Client: The target is a polymerase nucleotidyl transferase domain-containing protein from unclassified Candidatus Omnitrophota.

Target sequence: MAERRIEEAVNLIKGFLERRQIKVERVVIFGSYAKGNYTKDSDIDVGIVSESFEDKDIFQKAEMLKGLNWLLVERVNLPFDIVPISLEEWRQSSSLIVEFIKEGEVLSL

Starting binder sequence: MEEFRRLLRASRARAAYLRREAEGRIKSPRLRRLFAYFDRETQRKLRRFDELIREGADPEELARQAFKVVYNLEERADILAQ

Predicted complex (target, then binder):
């Protein structure tokens, strides 16, 4: 049941980003949900890896993604937490978010 | 580190402002529910941000939490613009 909603969320994310001309290198589901430890108080972390986030600060990234979480809350009704990740961050071995994702289960595009 | 503390203070002030501005202004029951959801998420994100700052978390982790705060505030502001 949650897996189907996750698949729907990924499709919605891809469509949203395509309309905004934001190239998606990878969409990853991680955190407690990916490890099977989901509770009603847990967020589902959704990493969006894109070269379009290169050289963007947090305010610019938030503007690029404005409206996405609305869409997800309304259409999927799951507690997603959006994490924009630049392609450079994704490739670095010292990145804490990348290390965290690699230690858990990952659902890639 | 001082940048993160400044952002925490500014974000708390903006969250309070947006909540005050929302009172009576949102007409749609749907948008009111969305605003309430993002208001709760903003408070959760702010508490976690405060905790990470006090714990001296790594700058990357702090930056990630800062984004979650800013993004939730932008969603609330966008609802008010409707």

Consultant: Every structure and binding effect discussed here is computed rather than measured.

Client: The first step edits the binder's Leu34 to Lys, Glu60 to Ile, Tyr71 to Val and Glu74 to Asn. What happens?

Consultant: Predicted binding is weaker, so the starting design remains the parent sequence. On binder helix 3, Tyr71 lies against target Ala62, Leu65, Asn69 and Ile82 and hydrogen-bonds to the backbone, whereas Val reaches only Ala62. Ile60 gives up Glu's hydrogen bonds to target Ser95, Leu96 and Ile97. Either loss could matter, but the four edits cannot be separated.

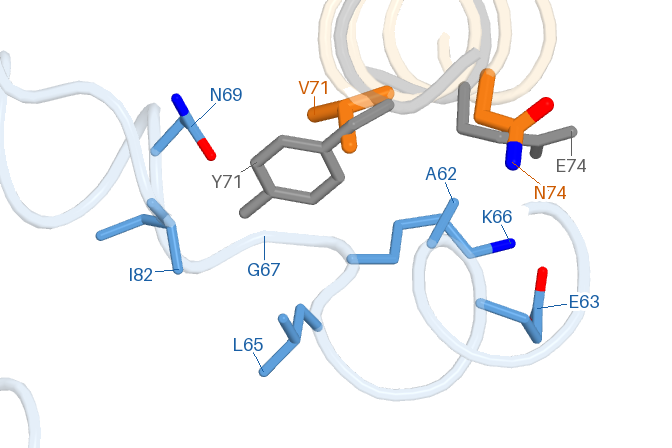
Tyr71 to Val and Glu74 to Asn near target Ala62, Glu63, Leu65 and Asn69, with old side chains gray, new ones orange and target residues blue. Each close-up shows one of several predicted models, with close polar atoms joined by dashes; some don't hold up in repeat predictions, and the text doesn't count them.

Client: What about Tyr37 to Asp with Arg64 to Lys?

Consultant: The pair lowers predicted affinity and is dropped. Tyr37, on helix 2, rests on target Val73, a hydrophobic contact that the short, charged Asp loses. On helix 3, Lys64 keeps Arg's contact with target Val83 but not with Ile97. Reduced hydrophobic packing is a plausible cause.

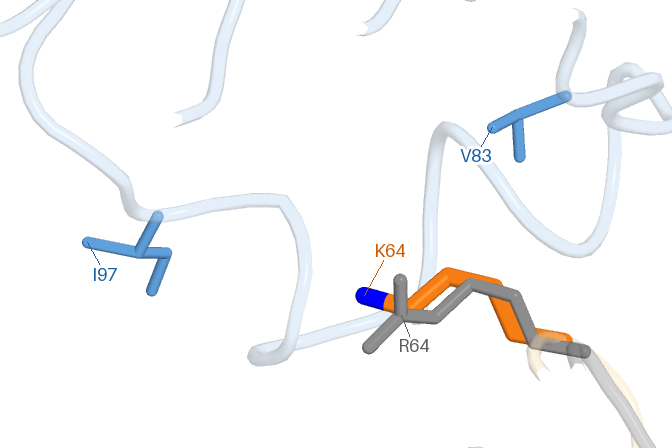
Arg64 to Lys, with target Val83 and Ile97.

Client: And Glu75 to Asp with Asp78 to Glu, both on helix 3?

Consultant: Predicted binding is about the same, and the parent sequence stays. Glu75 hydrogen-bonds to the backbone of target Gly67 and Asn69, which the shorter Asp only grazes. Glu78 lies against target Lys66 and Trp70, as Asp did, and binder Glu74 gains contact with Lys66, perhaps offsetting the loss.

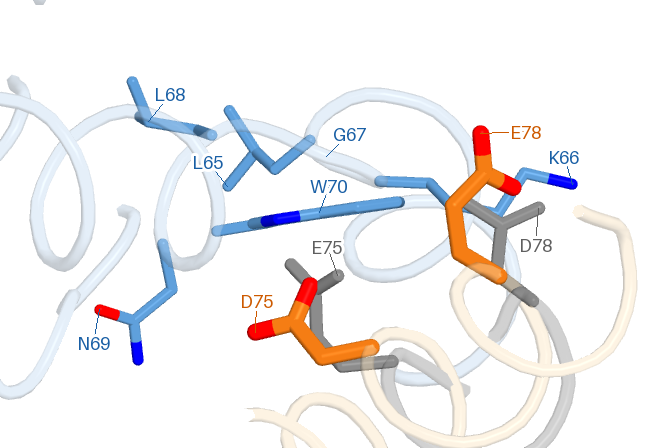
Glu75 to Asp and Asp78 to Glu, with target Lys66, Gly67, Asn69 and Trp70.

Client: How do Leu34 to Ala and Glu74 to Ala fare?

Consultant: Predicted binding is stronger, and this becomes the parent sequence. On helix 2, Ala34 touches target Trp70, where Leu touched target Val73 and Glu74. On helix 3, Ala74 removes a negative charge close to target Glu63. Relief of that repulsion may help, although neither edit is tested alone.

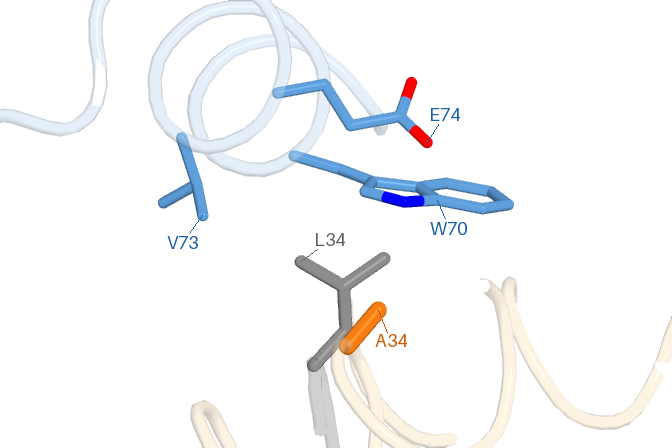
Leu34 to Ala, with target Trp70, Val73 and Glu74.

Client: Next come Glu60 to Lys, Lys68 to Val, Ala74 to Gly and Gln82 to Phe.

Consultant: Predicted affinity is far lower, with no reliable bound arrangement, so none is kept. In the parent sequence, Glu60 hydrogen-bonds to target Ser95, Leu96 and Ile97, and Lys68 pairs with target Asp81. The replacements lack the chemistry for those interactions, and Gly may loosen helix 3, but these are only inferences.

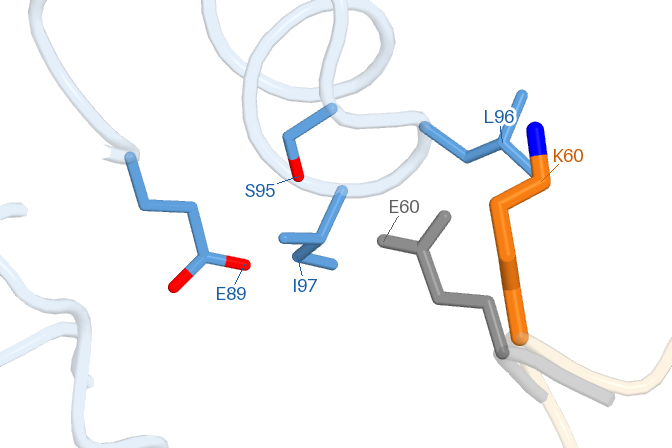
Glu60 to Lys, laid onto the parent sequence's pose, with target Glu89, Ser95, Leu96 and Ile97.

Client: What of Phe38 to Tyr, Arg44 to Glu, Glu60 to Asp and Glu75 to Asp?

Consultant: These give weaker predicted binding and are set aside. On helix 2, Tyr38 adds a hydrogen bond to the backbone of target Asn69, but Glu44 forfeits Arg's salt bridge with target Asp43. Asp60 makes no lasting contact, and Asp75 trades backbone bonds to target Leu68 and Asn69 for one to Trp70. Keeping the charge while shortening the reach may not suffice.

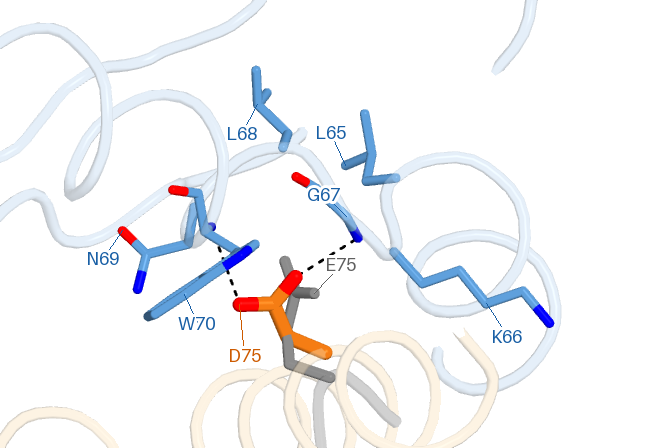
Glu75 to Asp, with target Gly67, Leu68, Asn69 and Trp70.

Client: Suppose we take Tyr37 to Phe, Asp58 to Glu, Glu60 to Leu and Glu75 to Arg.

Consultant: Predicted binding is much weaker, and the parent sequence stands. The binder has no dependable placement, so new contacts cannot be read. Both Glu60 and Glu75 hydrogen-bond to the target backbone in the parent sequence, and neither Leu nor Arg can accept such bonds through its side chain, which is one possible explanation.

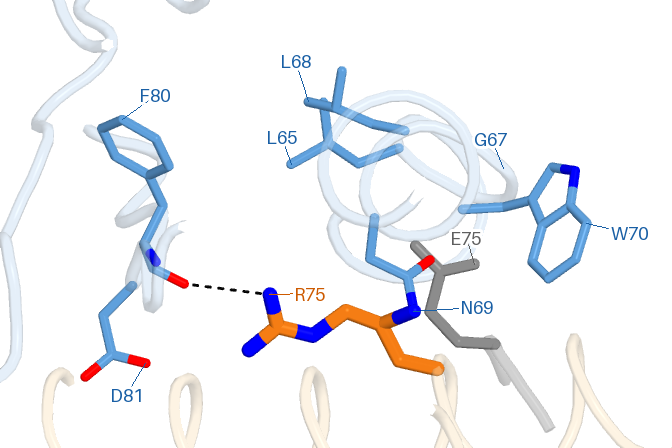
Glu75 to Arg, with target Gly67, Leu68, Asn69 and Trp70.

Client: How about Glu60 to Trp with Val70 to Gly?

Consultant: Predicted affinity falls sharply, and both edits are discarded. Trp60 finds target Ile85 and Phe100 but abandons Glu's hydrogen bonds. Gly70 loses Val's packing against target Ile58 and Phe59 and may destabilize helix 3. The new aromatic contact apparently cannot make up for the losses.

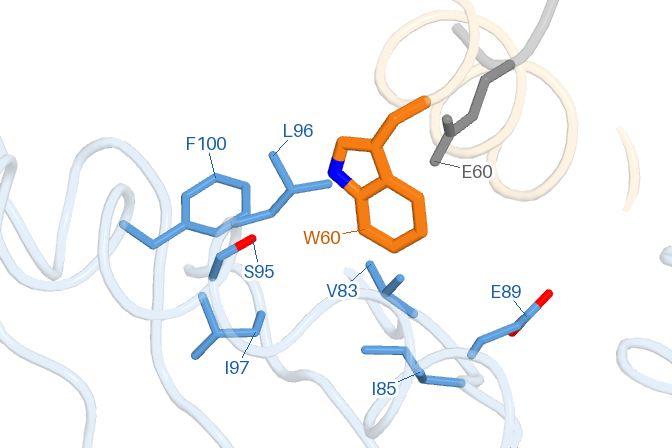
Glu60 to Trp, with target Ile85, Ser95, Leu96, Ile97 and Phe100.

Client: What does Leu31 to Val do alone?

Consultant: It leaves predicted binding essentially unchanged and is not adopted. In this parent sequence, Leu31 on helix 2 has no persistent target contact, and Val only brushes target Trp70, so little is gained or lost.

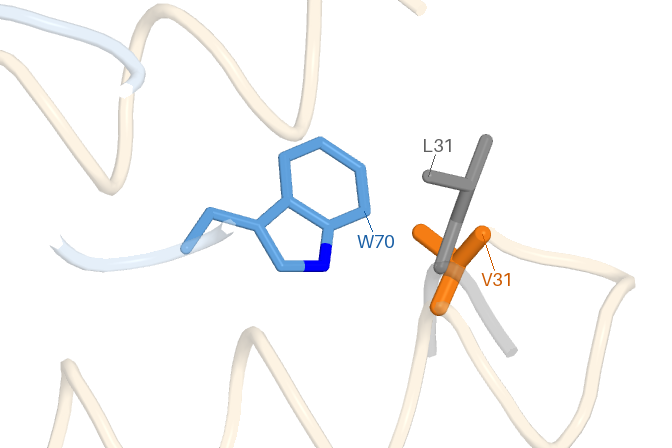
Leu31 to Val, with target Trp70.

Client: And Phe67 to Gln?

Consultant: Predicted affinity is lower, so Phe stays. Its ring, on helix 3, sits among target Ile58, Lys61, Ala62 and Pro84, while Gln retains only Ile58. Binder Glu60 also loses its backbone bond to target Ile97. This single edit suggests that the largely nonpolar site needs a broad hydrophobic side chain.

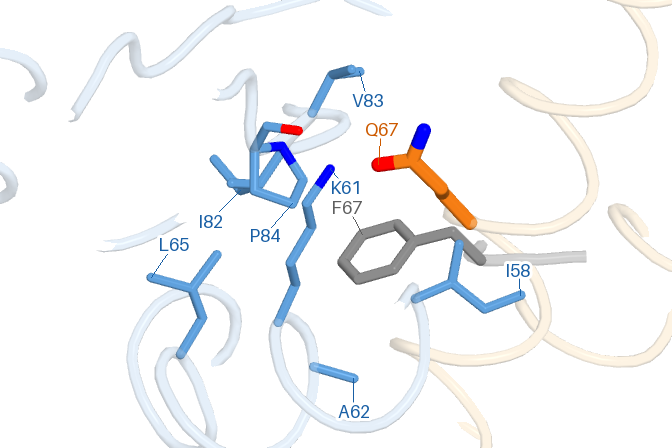
Phe67 to Gln, with target Ile58, Lys61, Ala62 and Pro84.

Client: What happens with Glu75 to Asp by itself?

Consultant: Predicted binding weakens, and Glu is retained. Glu bonds to the backbone of target Gly67, Leu68 and Asn69, while Asp bonds only to Gly67, probably because it is shorter. The same edit showed no net cost earlier, but alongside Asp78 to Glu and in a different parent sequence, so context seems to matter.

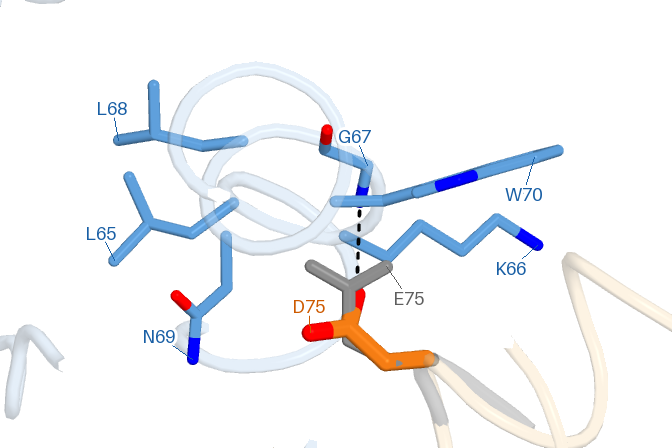
Glu75 to Asp, with target Lys66, Gly67, Leu68 and Asn69.

Client: What about Lys45 to Leu, on helix 2?

Consultant: Predicted affinity holds about level, and the parent sequence stays. Leu loses the salt bridges to target Asp43 and Asp81, while binder Arg64 gains one with target Asp45. That may compensate, or the original pairs may contribute little.

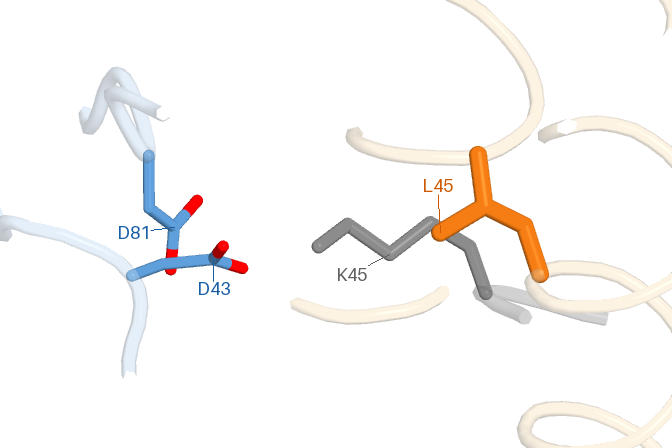
Lys45 to Leu, with target Asp43 and Asp81.

Client: And Asp78 to Asn?

Consultant: Predicted affinity is higher, and the edit enters the parent sequence. Near the end of helix 3, Asp touches target Lys66, whereas Asn touches both Lys66 and Trp70. A neutral amide may settle more easily beside the indole ring, even though it gives up a charge opposite to the lysine's.

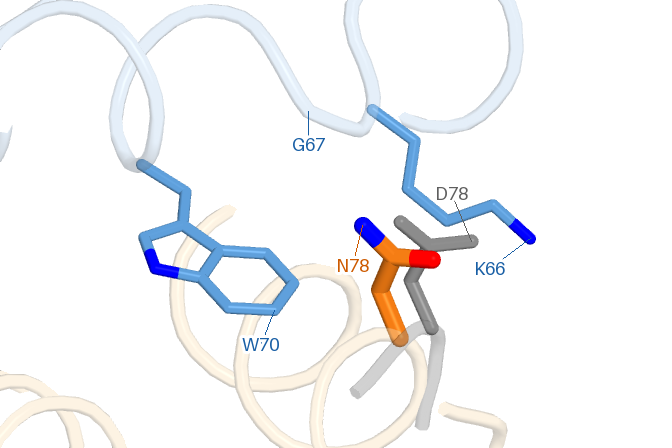
Asp78 to Asn, with target Lys66, Gly67 and Trp70.

Client: How does Glu61 to Val do?

Consultant: There is no real change in predicted binding, and it is not carried forward. Glu61, early in helix 3, has no regular target partner, and Val merely skims target Leu96. The position looks peripheral.

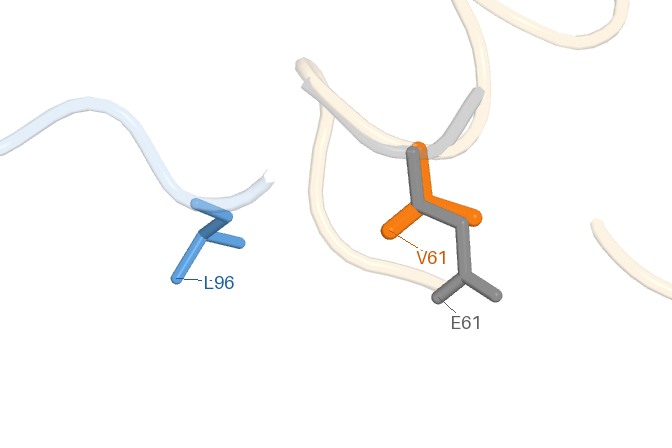
Glu61 to Val, with target Leu96.

Client: What about Glu41 to Gly, on helix 2?

Consultant: Predicted affinity is similar, so Glu remains. Gly removes a like charge near target Asp43 but makes no contact itself. The repulsion may be mild, or glycine's cost to the helix may cancel the relief.

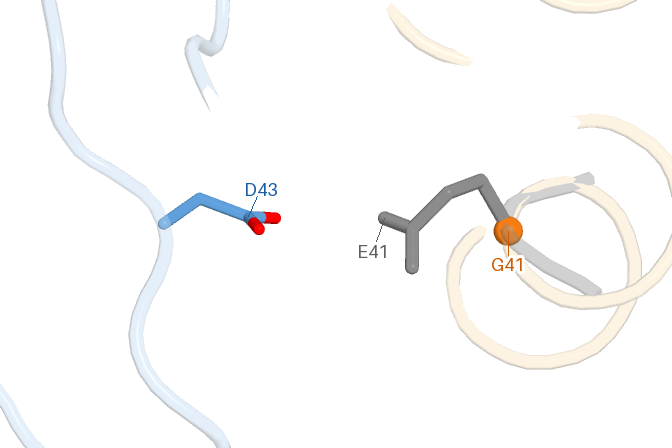
Edit of Glu41 to Gly, with target Asp43.

Client: And Arg12 to Gln with Ile79 to Val?

Consultant: Predicted binding stays much as it is, and neither edit is taken up. Position 12, on helix 1, has no sustained target contact either way. On helix 3, Val79 rests against target Trp70 as Ile does, so the extra methyl group seems dispensable.

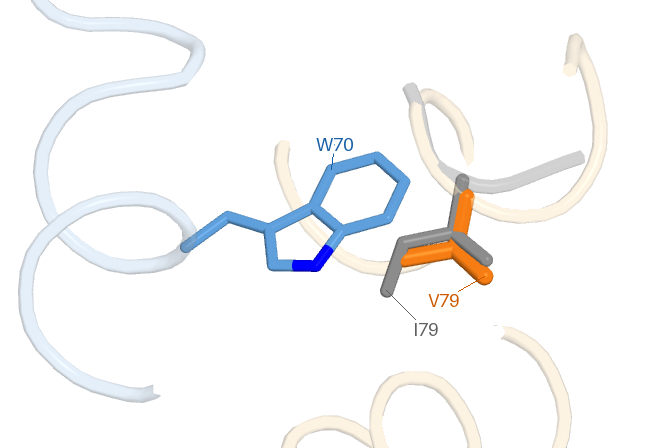
Ile79 to Val, with target Trp70.

Client: Now take Arg44 to Lys, Leu73 to Gln, Arg76 to Gln and Ile79 to Val.

Consultant: Together they strengthen predicted binding, and all join the parent sequence. Lys44 preserves the salt bridge with target Asp43, Val79 still meets target Trp70, and positions 73 and 76 on helix 3 form no stable target contact before or after. Binder Glu60 and Ala74 gain packing against target Ser95 and Lys66, respectively, but the contacts do not clearly explain the gain.

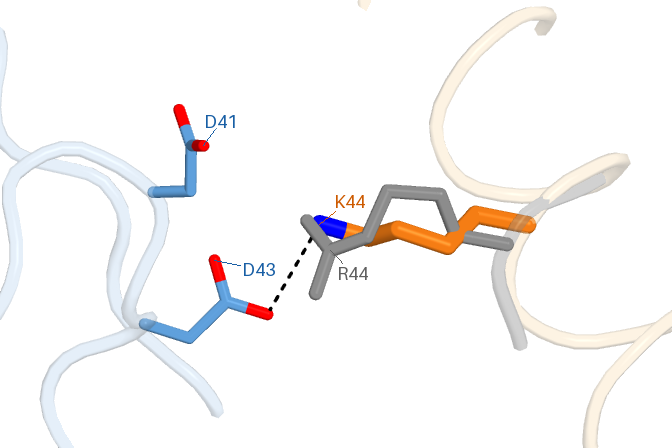
Arg44 to Lys, with target Asp41 and Asp43.

Client: What about Tyr37 to Phe, Glu60 to His, Ala66 to Met and Tyr71 to Leu?

Consultant: Predicted binding is far weaker, and the parent sequence is kept. Phe37 still covers target Val73, and Met66, like Ala, hardly reaches target Ile58. His60 loses the backbone bonds to target Leu96 and Ile97. Leu71 keeps much of Tyr's packing but, lacking a hydroxyl, loses the bonds to target Leu65 and Asn69. These polar losses are the likeliest causes.

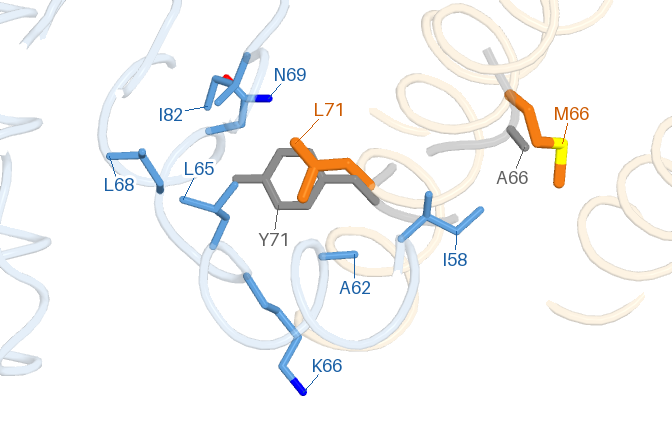
Tyr71 to Leu and Ala66 to Met, with target Ile58, Ala62, Leu65, Asn69 and Ile82.

Client: Which design comes out best overall?

Consultant: The one carrying Leu34 to Ala, Arg44 to Lys, Leu73 to Gln, Glu74 to Ala, Arg76 to Gln, Asp78 to Asn and Ile79 to Val. Its predicted affinity is far higher than the starting design's, and its interface is modelled with confidence.

Final binder sequence: MEEFRRLLRASRARAAYLRREAEGRIKSPRLRRAFAYFDRETQKKLRRFDELIREGADPEELARQAFKVVYNQAEQANVLAQ

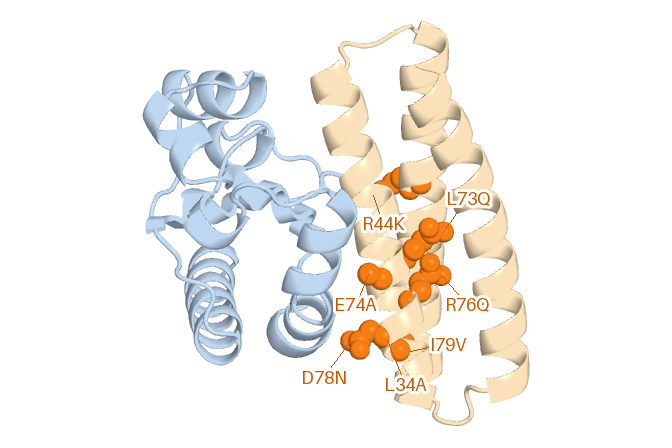
The whole final complex, with the target pale blue, the binder pale orange and side chains that differ from the start as orange spheres.

Client: So what does this target want from a binder?

Consultant: The predictions favor an interface carried by helix 3, combining hydrophobic packing with hydrogen bonds to the target backbone. Single edits support aromatic Phe67 by target Ile58 and Pro84, long, acidic Glu75 by target Gly67 to Asn69, and neutral Asn78 by target Lys66 and Trp70.

Combined edits point less directly to Glu60 for the backbone of target Leu96 and Ile97, Tyr71 for both ring and hydroxyl, and hydrophobic Val70 against target Ile58 and Phe59. They also favor Ala at binder positions 34 and 74, a ring at 37 over target Val73, and positive charges at 44 and 68 facing target Asp43 and Asp81.

The predictions argue against shortening Glu75, making position 67 polar, or replacing Glu60 or Tyr71, although those last two are only ever changed alongside other edits. Binder positions 31, 41, 45 and 61 tolerate the replacements tried.